Fitting a nanobody to a DUF2584 protein

How does a binder cover greasy side chains without stranding the polar groups beside them? This site on a DUF2584 domain-containing protein from Bacillaceae mixes hydrophobic strands with loops bearing arginines and asparagines, which need new partners when water is displaced. Every structure and binding outcome here is computed, not measured.

Target sequence: MSMPMSIEWKLLTHGREKRLLHQQNMFEIEFSGYKLFPINQEIEIKRHHDSDQIGSGKIVEISWKEERTVCTYQLLSLYNVN

Starting nanobody: EVQLVESGGGLVQPGGSLRLSCAASGFPVDEYLLSWVRQAPGKGLEWIGRIDFFGNTNYNPSLKSLVTISRDNSKNTLYLQMNSLRAEDTATYYCATGEGVYSDIESMTYWGQGTTVTVSS

This is the structural model for those sequences.
Amino acid sequence: MSMPMSIEWKLLTHGREKRLLHQQNMFEIEFSGYKLFPINQEIEIKRHHDSDQIGSGKIVEISWKEERTVCTYQLLSLYNVN
Amino acid sequence: EVQLVESGGGLVQPGGSLRLSCAASGFPVDEYLLSWVRQAPGKGLEWIGRIDFFGNTNYNPSLKSLVTISRDNSKNTLYLQMNSLRAEDTATYYCATGEGVYSDIESMTYWGQGTTVTVSS
């Protein structure tokens, strides 16, 4: 199967992230398609494309399978926005 | 299973103070973004404030001088301290949370049953 990989510089959550309990501020999020993000680097987190930055995080793992991308990330800061 | 139970409501005189508690089970309180929300009789829901995973608090600007949110991780409990209470603070008070990092009411999927505060002489 071949599908283009999109390169992403911001994490757009659309409210779909899930906390990984008992791991300090770790979250998991799934996207359709194959996406590549900076790993172990501070990245901007937004709820929607046109929203303000809600915080920052660091992606520690990316998995690709069956035209899906699953990211595991650590939340580093949370701003006073939604 | 996430459960939230509020307590500490009751009748209080104007100018008085009250501390509400929200006992959480099924998750650690320091791993969720927890909010207090109130609903006065015949009115809509009003967001009071939140405490985040880092312990930072944010408040509704109109209520900021009247309230303080804190938590005790060893008791898995969230608190709302209210001071200088007025008749308009009569409401049912709820603690609420969701799976993500959002404080809008539509993002709150877990709610307690509420505890009623009546401010009256």

Each mutant is built from, and compared with, the best nanobody so far, called the incumbent. All mutations are in the nanobody.

What does Glu31Asn + Arg50Thr do? In CDR1, Glu31 lies against target Leu21 and hydrogen-bonds to target Arg19 and His22. In CDR2, Arg50 bonds to the backbone of target Tyr79.

Result: Predicted affinity falls. No reliable pose emerges, though the shorter side chains may fail to reach their partners.

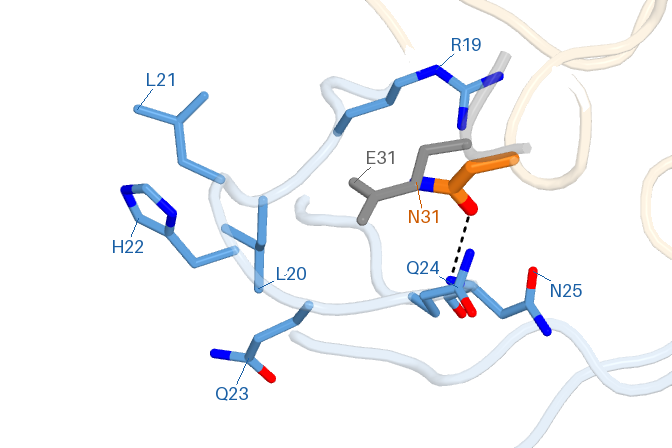
Glu31Asn, with the old side chain gray, the new one orange, and target residues including Arg19, Leu21 and His22 blue. Only one of the repeated predictions is pictured each time, with dashes for its possible hydrogen bonds; some don't hold up in repeat predictions, and the text doesn't count them.

What about Glu99Gln + Ser103Met, in CDR3? Glu99 grazes target Arg19 and Phe27, and Ser103 makes a backbone hydrogen bond to target Asn82.

Result: The ranking is essentially unchanged, so the incumbent stays. Gln99 has no stable contact, and Met103 rests on target Leu78, perhaps offsetting the lost bond.

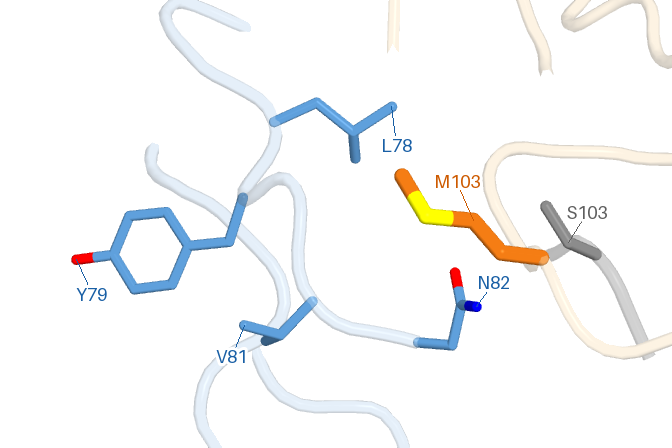
Ser103Met near target Leu78 and Asn82.

How does Tyr102Asp + Ser107Tyr fare? In CDR3, Tyr102 hydrogen-bonds to target Thr13 and Glu17 and nestles against target Gly15, Arg47 and Ile54. Ser107 bonds to that same arginine.

Result: It ranks far worse, with no dependable pose. Aspartate probably cannot replace the ring's broad contact, but the bulk added at 107 could also be responsible.

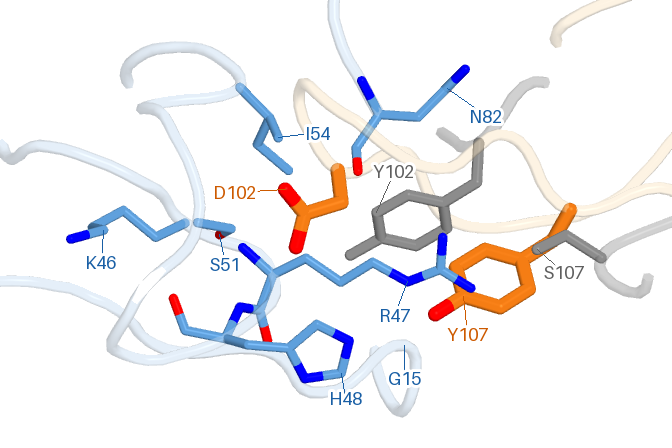
Tyr102Asp + Ser107Tyr laid onto the incumbent's pose, near target Arg47 and Ile54.

What follows from Phe54Asn + Ser107Gln? Phe54, in CDR2, covers target Leu75, Leu76 and Ser77, while Ser107 bonds to target Arg47.

Result: Predicted affinity falls sharply, and the binding geometry is uncertain. A small amide plausibly makes a poor cover for a leucine-rich strand.

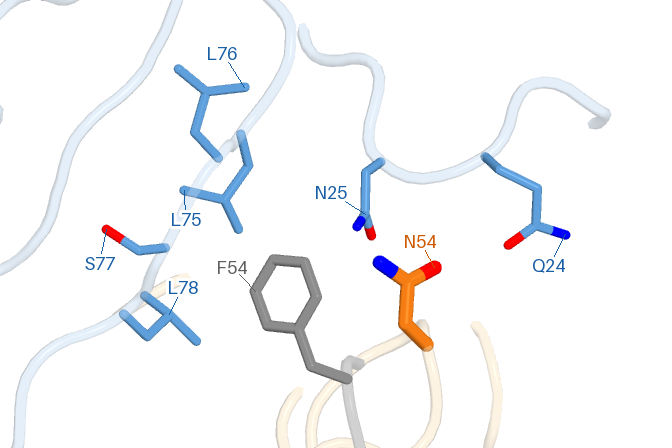
Phe54Asn beside target Leu75 through Leu78.

And Phe53Leu + Asn58Ser, both in CDR2? Phe53 touches target Arg19, Asn25, Phe27 and Leu75, and Asn58 meets target Asn80.

Result: This mutant is predicted to bind much more tightly and becomes the incumbent. Leu53 keeps only the contact with target Asn25, and Ser58 still meets target Asn80. Elsewhere, nanobody Asp52 reaches target Leu78, while Glu99 and Gly100 in CDR3 gain backbone hydrogen bonds to target Arg19. The smaller side chains may let the loops settle closer.

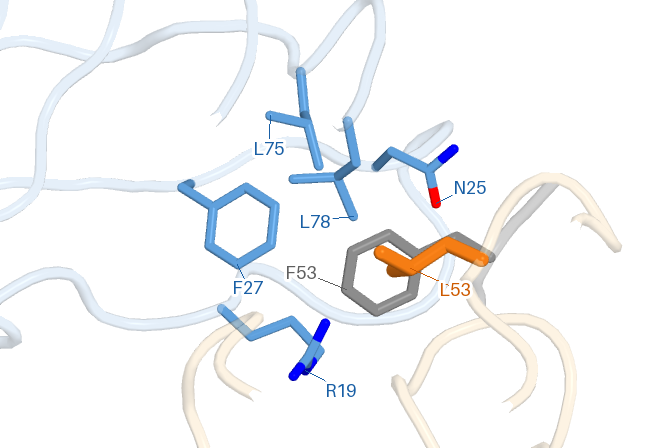
Phe53Leu among target Arg19, Asn25 and Phe27.

What happens with Leu53Phe + Asp104Thr? Leu53 touches target Asn25, and Asp104, in CDR3, forms a salt bridge with target Arg47.

Result: The pair is expected to hurt badly, and no clear pose is found. Threonine cannot supply the charge, although the restored ring may share the blame.

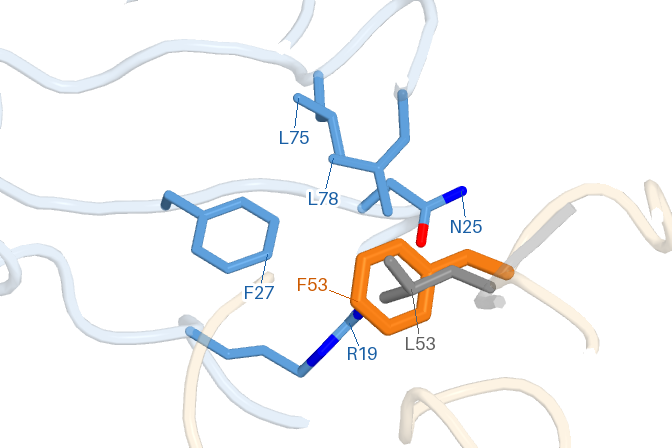
Leu53Phe near target Asn25 and Phe27.

Where does Glu99Ser + Ser103Gly land? Glu99 has its backbone bond to target Arg19, and Ser103 now only brushes target Val81 and Asn82.

Result: It ranks far worse and cannot be placed reliably. The old contacts do not readily explain this, though glycine may loosen CDR3.

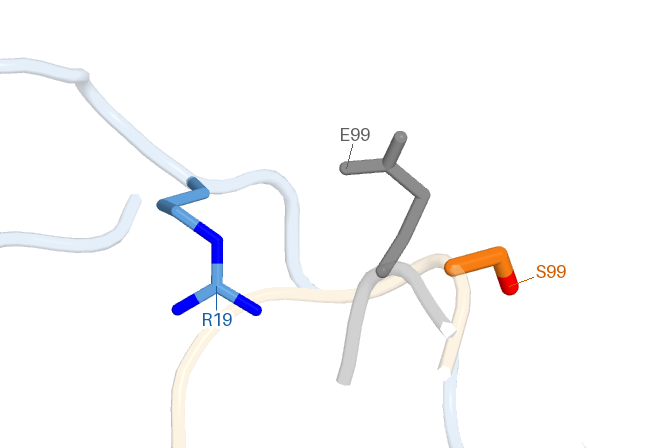
Glu99Ser laid onto the incumbent's pose, beside target Arg19.

What comes of Asp30Leu + Val101Leu? Asp30, in CDR1, skims target Asn25, while Val101, in CDR3, sits on target Phe27 and Leu78.

Result: Predicted affinity falls steeply. Leu30 grazes target Gln24 and Leu101 adds target Leu75, but nanobody Glu31 loses a hydrogen bond to target His22. Extra packing in one place may disturb the fit in another.

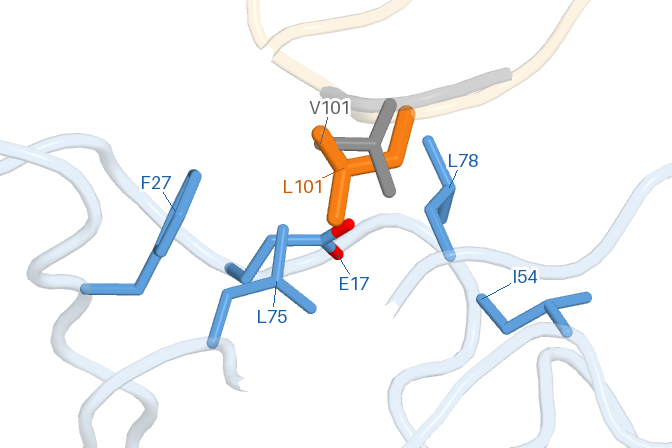
Val101Leu facing target Phe27, Leu75 and Leu78.

How about Phe54His + Asp104Pro? Phe54 spans target Leu75 through Leu78, and Asp104 pairs with target Arg47.

Result: The mutant is predicted to bind far more weakly, with its pose unresolved. Histidine is more polar than phenylalanine, and proline removes a charge while constraining the backbone, so either could be costly.

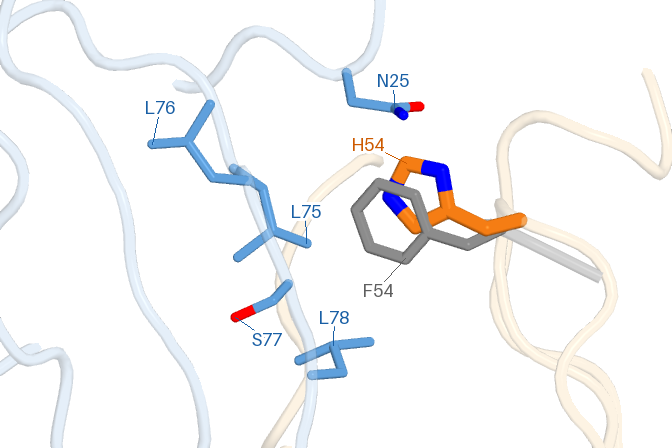
Phe54His laid onto the incumbent's pose, along target Leu75 through Leu78.

What does Arg50Leu + Ser103Thr bring? Arg50 bonds to the backbone of target Tyr79, and Ser103 lightly touches target Val81 and Asn82.

Result: Predicted affinity rises, and both mutations join the incumbent. Leu50 and Thr103 each lean on target Asn80, and this packing may outweigh the lost hydrogen bond.

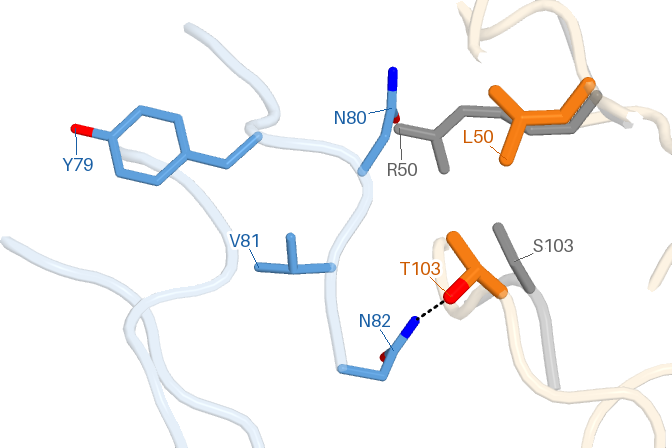
Arg50Leu + Ser103Thr around target Tyr79 through Asn82.

What is the effect of Pro28Ser + Val101Ile? Pro28, in CDR1, rests on target Leu21 and His22, and Val101 on target Phe27 and Leu78.

Result: The mutant ranks far worse. Ile101 adds target Ile54 and Leu75, and nanobody Phe54 reaches target Asn25. However, Ser28 has no lasting contact, and nanobody Glu31 loses both hydrogen bonds to target His22. The added packing apparently cannot repay a weakened CDR1 grip.

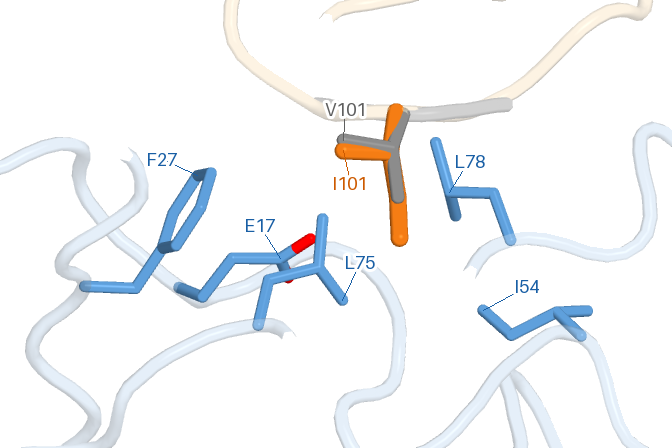
Val101Ile among target Phe27, Ile54, Leu75 and Leu78.

How does Pro28Gln + Tyr102Gln compare? Pro28 contacts target Leu21 and His22, while Tyr102 links target Thr13, Glu17, Arg47 and Ile54.

Result: Much weaker binding is predicted, without a trustworthy pose. Flexible glutamines may be poor substitutes for rings with defined shapes.

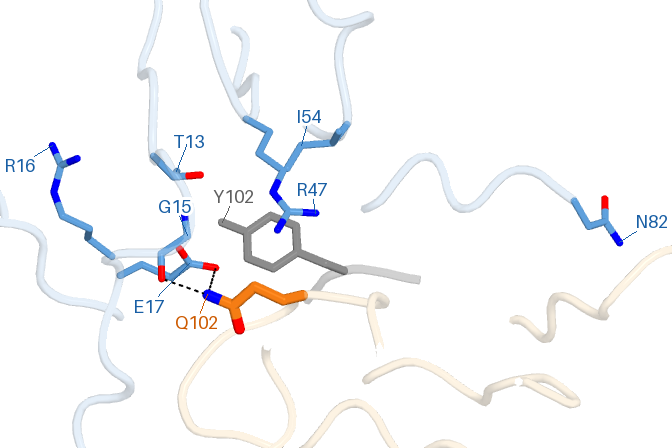
Tyr102Gln near target Thr13, Glu17 and Arg47.

What about Gly100Asp + Tyr102Ser? Gly100 makes a backbone bond to target Arg19, and Tyr102 bonds to target Thr13 and Glu17.

Result: Predicted affinity falls a long way, and the placement is unclear. Serine keeps a hydroxyl but lacks tyrosine's reach, and aspartate may not fit where glycine does.

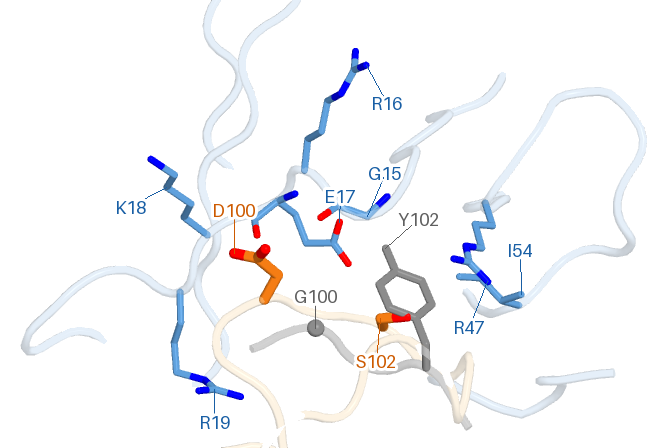
Gly100Asp + Tyr102Ser near target Glu17, Arg19 and Arg47.

What does Tyr32Ile + Asp104Pro change? Tyr32, in CDR1, lies against target Arg19 and Leu21, and Asp104 balances the charge of target Arg47.

Result: It ranks far worse and yields no convincing pose. Losing the salt bridge is a plausible cause, as is losing the aromatic face against arginine.

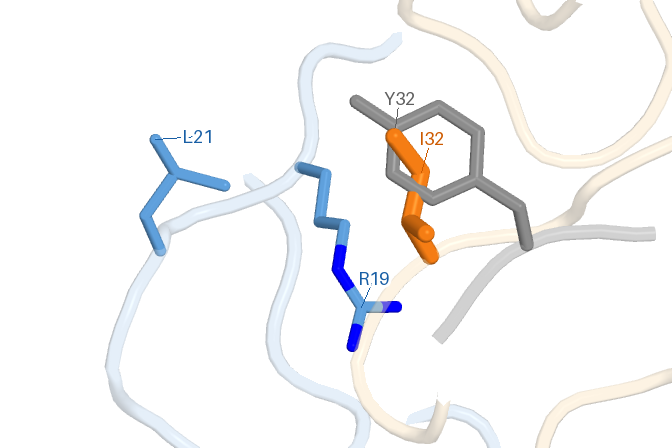
Tyr32Ile beside target Arg19 and Leu21.

How does Leu53Phe + Thr103Gly turn out? Leu53 now touches target Asn25 and Phe27, and Thr103 touches target Asn80.

Result: The pair is expected to hurt greatly. Phe53 contacts target Phe27, Leu75 and Leu78, while Gly103 has no steady partner. Nanobody Pro28 leaves target Leu21, and target Arg19 loses its packing with nanobody Tyr32 and its bond to nanobody Glu99. The larger ring may shift the binder, or glycine may slacken the loop.

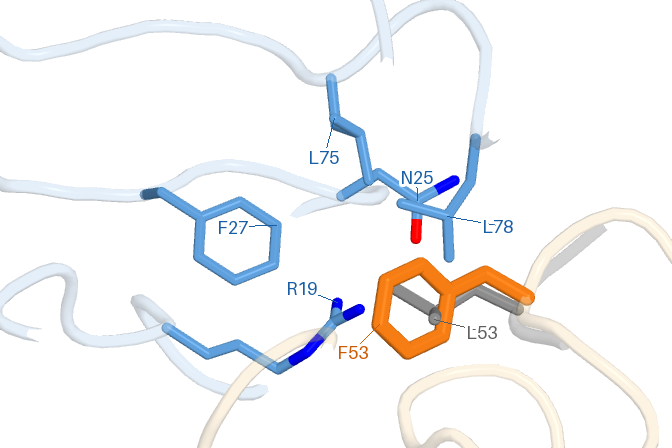
Leu53Phe among target Phe27, Leu75 and Leu78.

What happens with Asp30Glu + Asp52Tyr? Asp30 has no consistent contact, while Asp52, in CDR2, touches target Leu78 and hydrogen-bonds to target Asn80.

Result: Predicted affinity falls heavily, leaving no reliable pose. Tyrosine may be too large for the space aspartate fills.

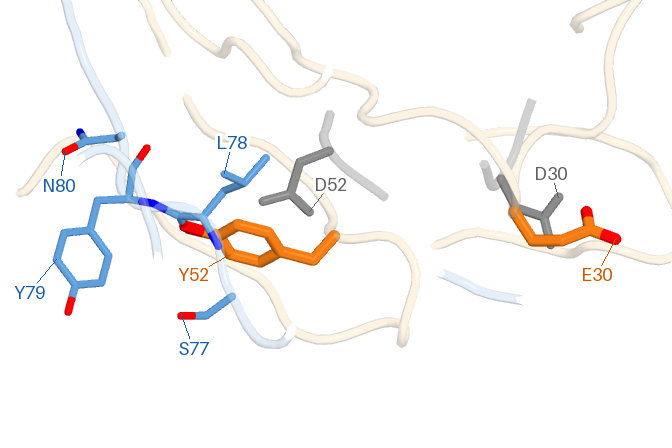
Asp30Glu + Asp52Tyr, with target Ser77 through Asn80.

The best design carries Arg50Leu + Phe53Leu + Asn58Ser + Ser103Thr. It ranks far better than the start, and its interface is modelled with moderate confidence.

Final nanobody: EVQLVESGGGLVQPGGSLRLSCAASGFPVDEYLLSWVRQAPGKGLEWIGLIDLFGNTSYNPSLKSLVTISRDNSKNTLYLQMNSLRAEDTATYYCATGEGVYTDIESMTYWGQGTTVTVSS

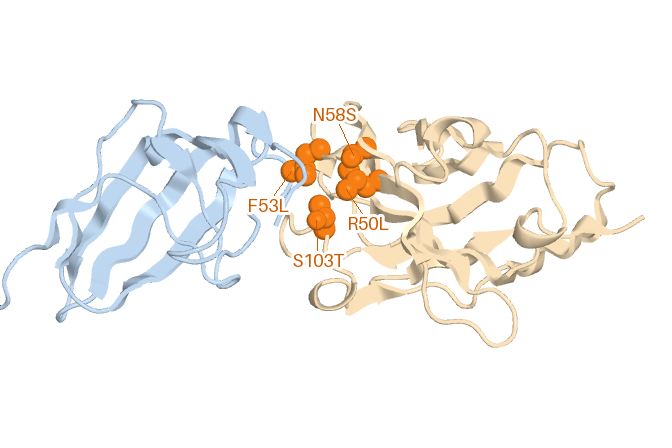
The final complex, with the target pale blue, the nanobody pale orange and the mutated side chains as orange spheres.

What does this target want? Mutations came in pairs, so preferences at single positions are inferences. Over the target's Phe27 and its Leu75 to Leu78 strand, the predictions favor carefully sized hydrophobic side chains: leucine at nanobody position 53, phenylalanine at 54 and valine at 101. Around target Asn80, they favor nanobody Leu50, Thr103 and a compact, hydrogen-bonding Asp52, with serine carried along at 58.

On the other loops, the predictions favor an acidic residue at 104 for target Arg47, and a tyrosine at 102 that both packs and hydrogen-bonds. They also favor keeping nanobody Pro28, Glu31 and Tyr32 against the target's Arg19 to His22 loop, along with the backbone bonds from positions 99 and 100 to that arginine. They argue against shrinking 102, making 54 polar, putting glycine at 103, or adding bulk at 52, 53 or 101, especially when new hydrophobic contact comes at the expense of surrounding hydrogen bonds.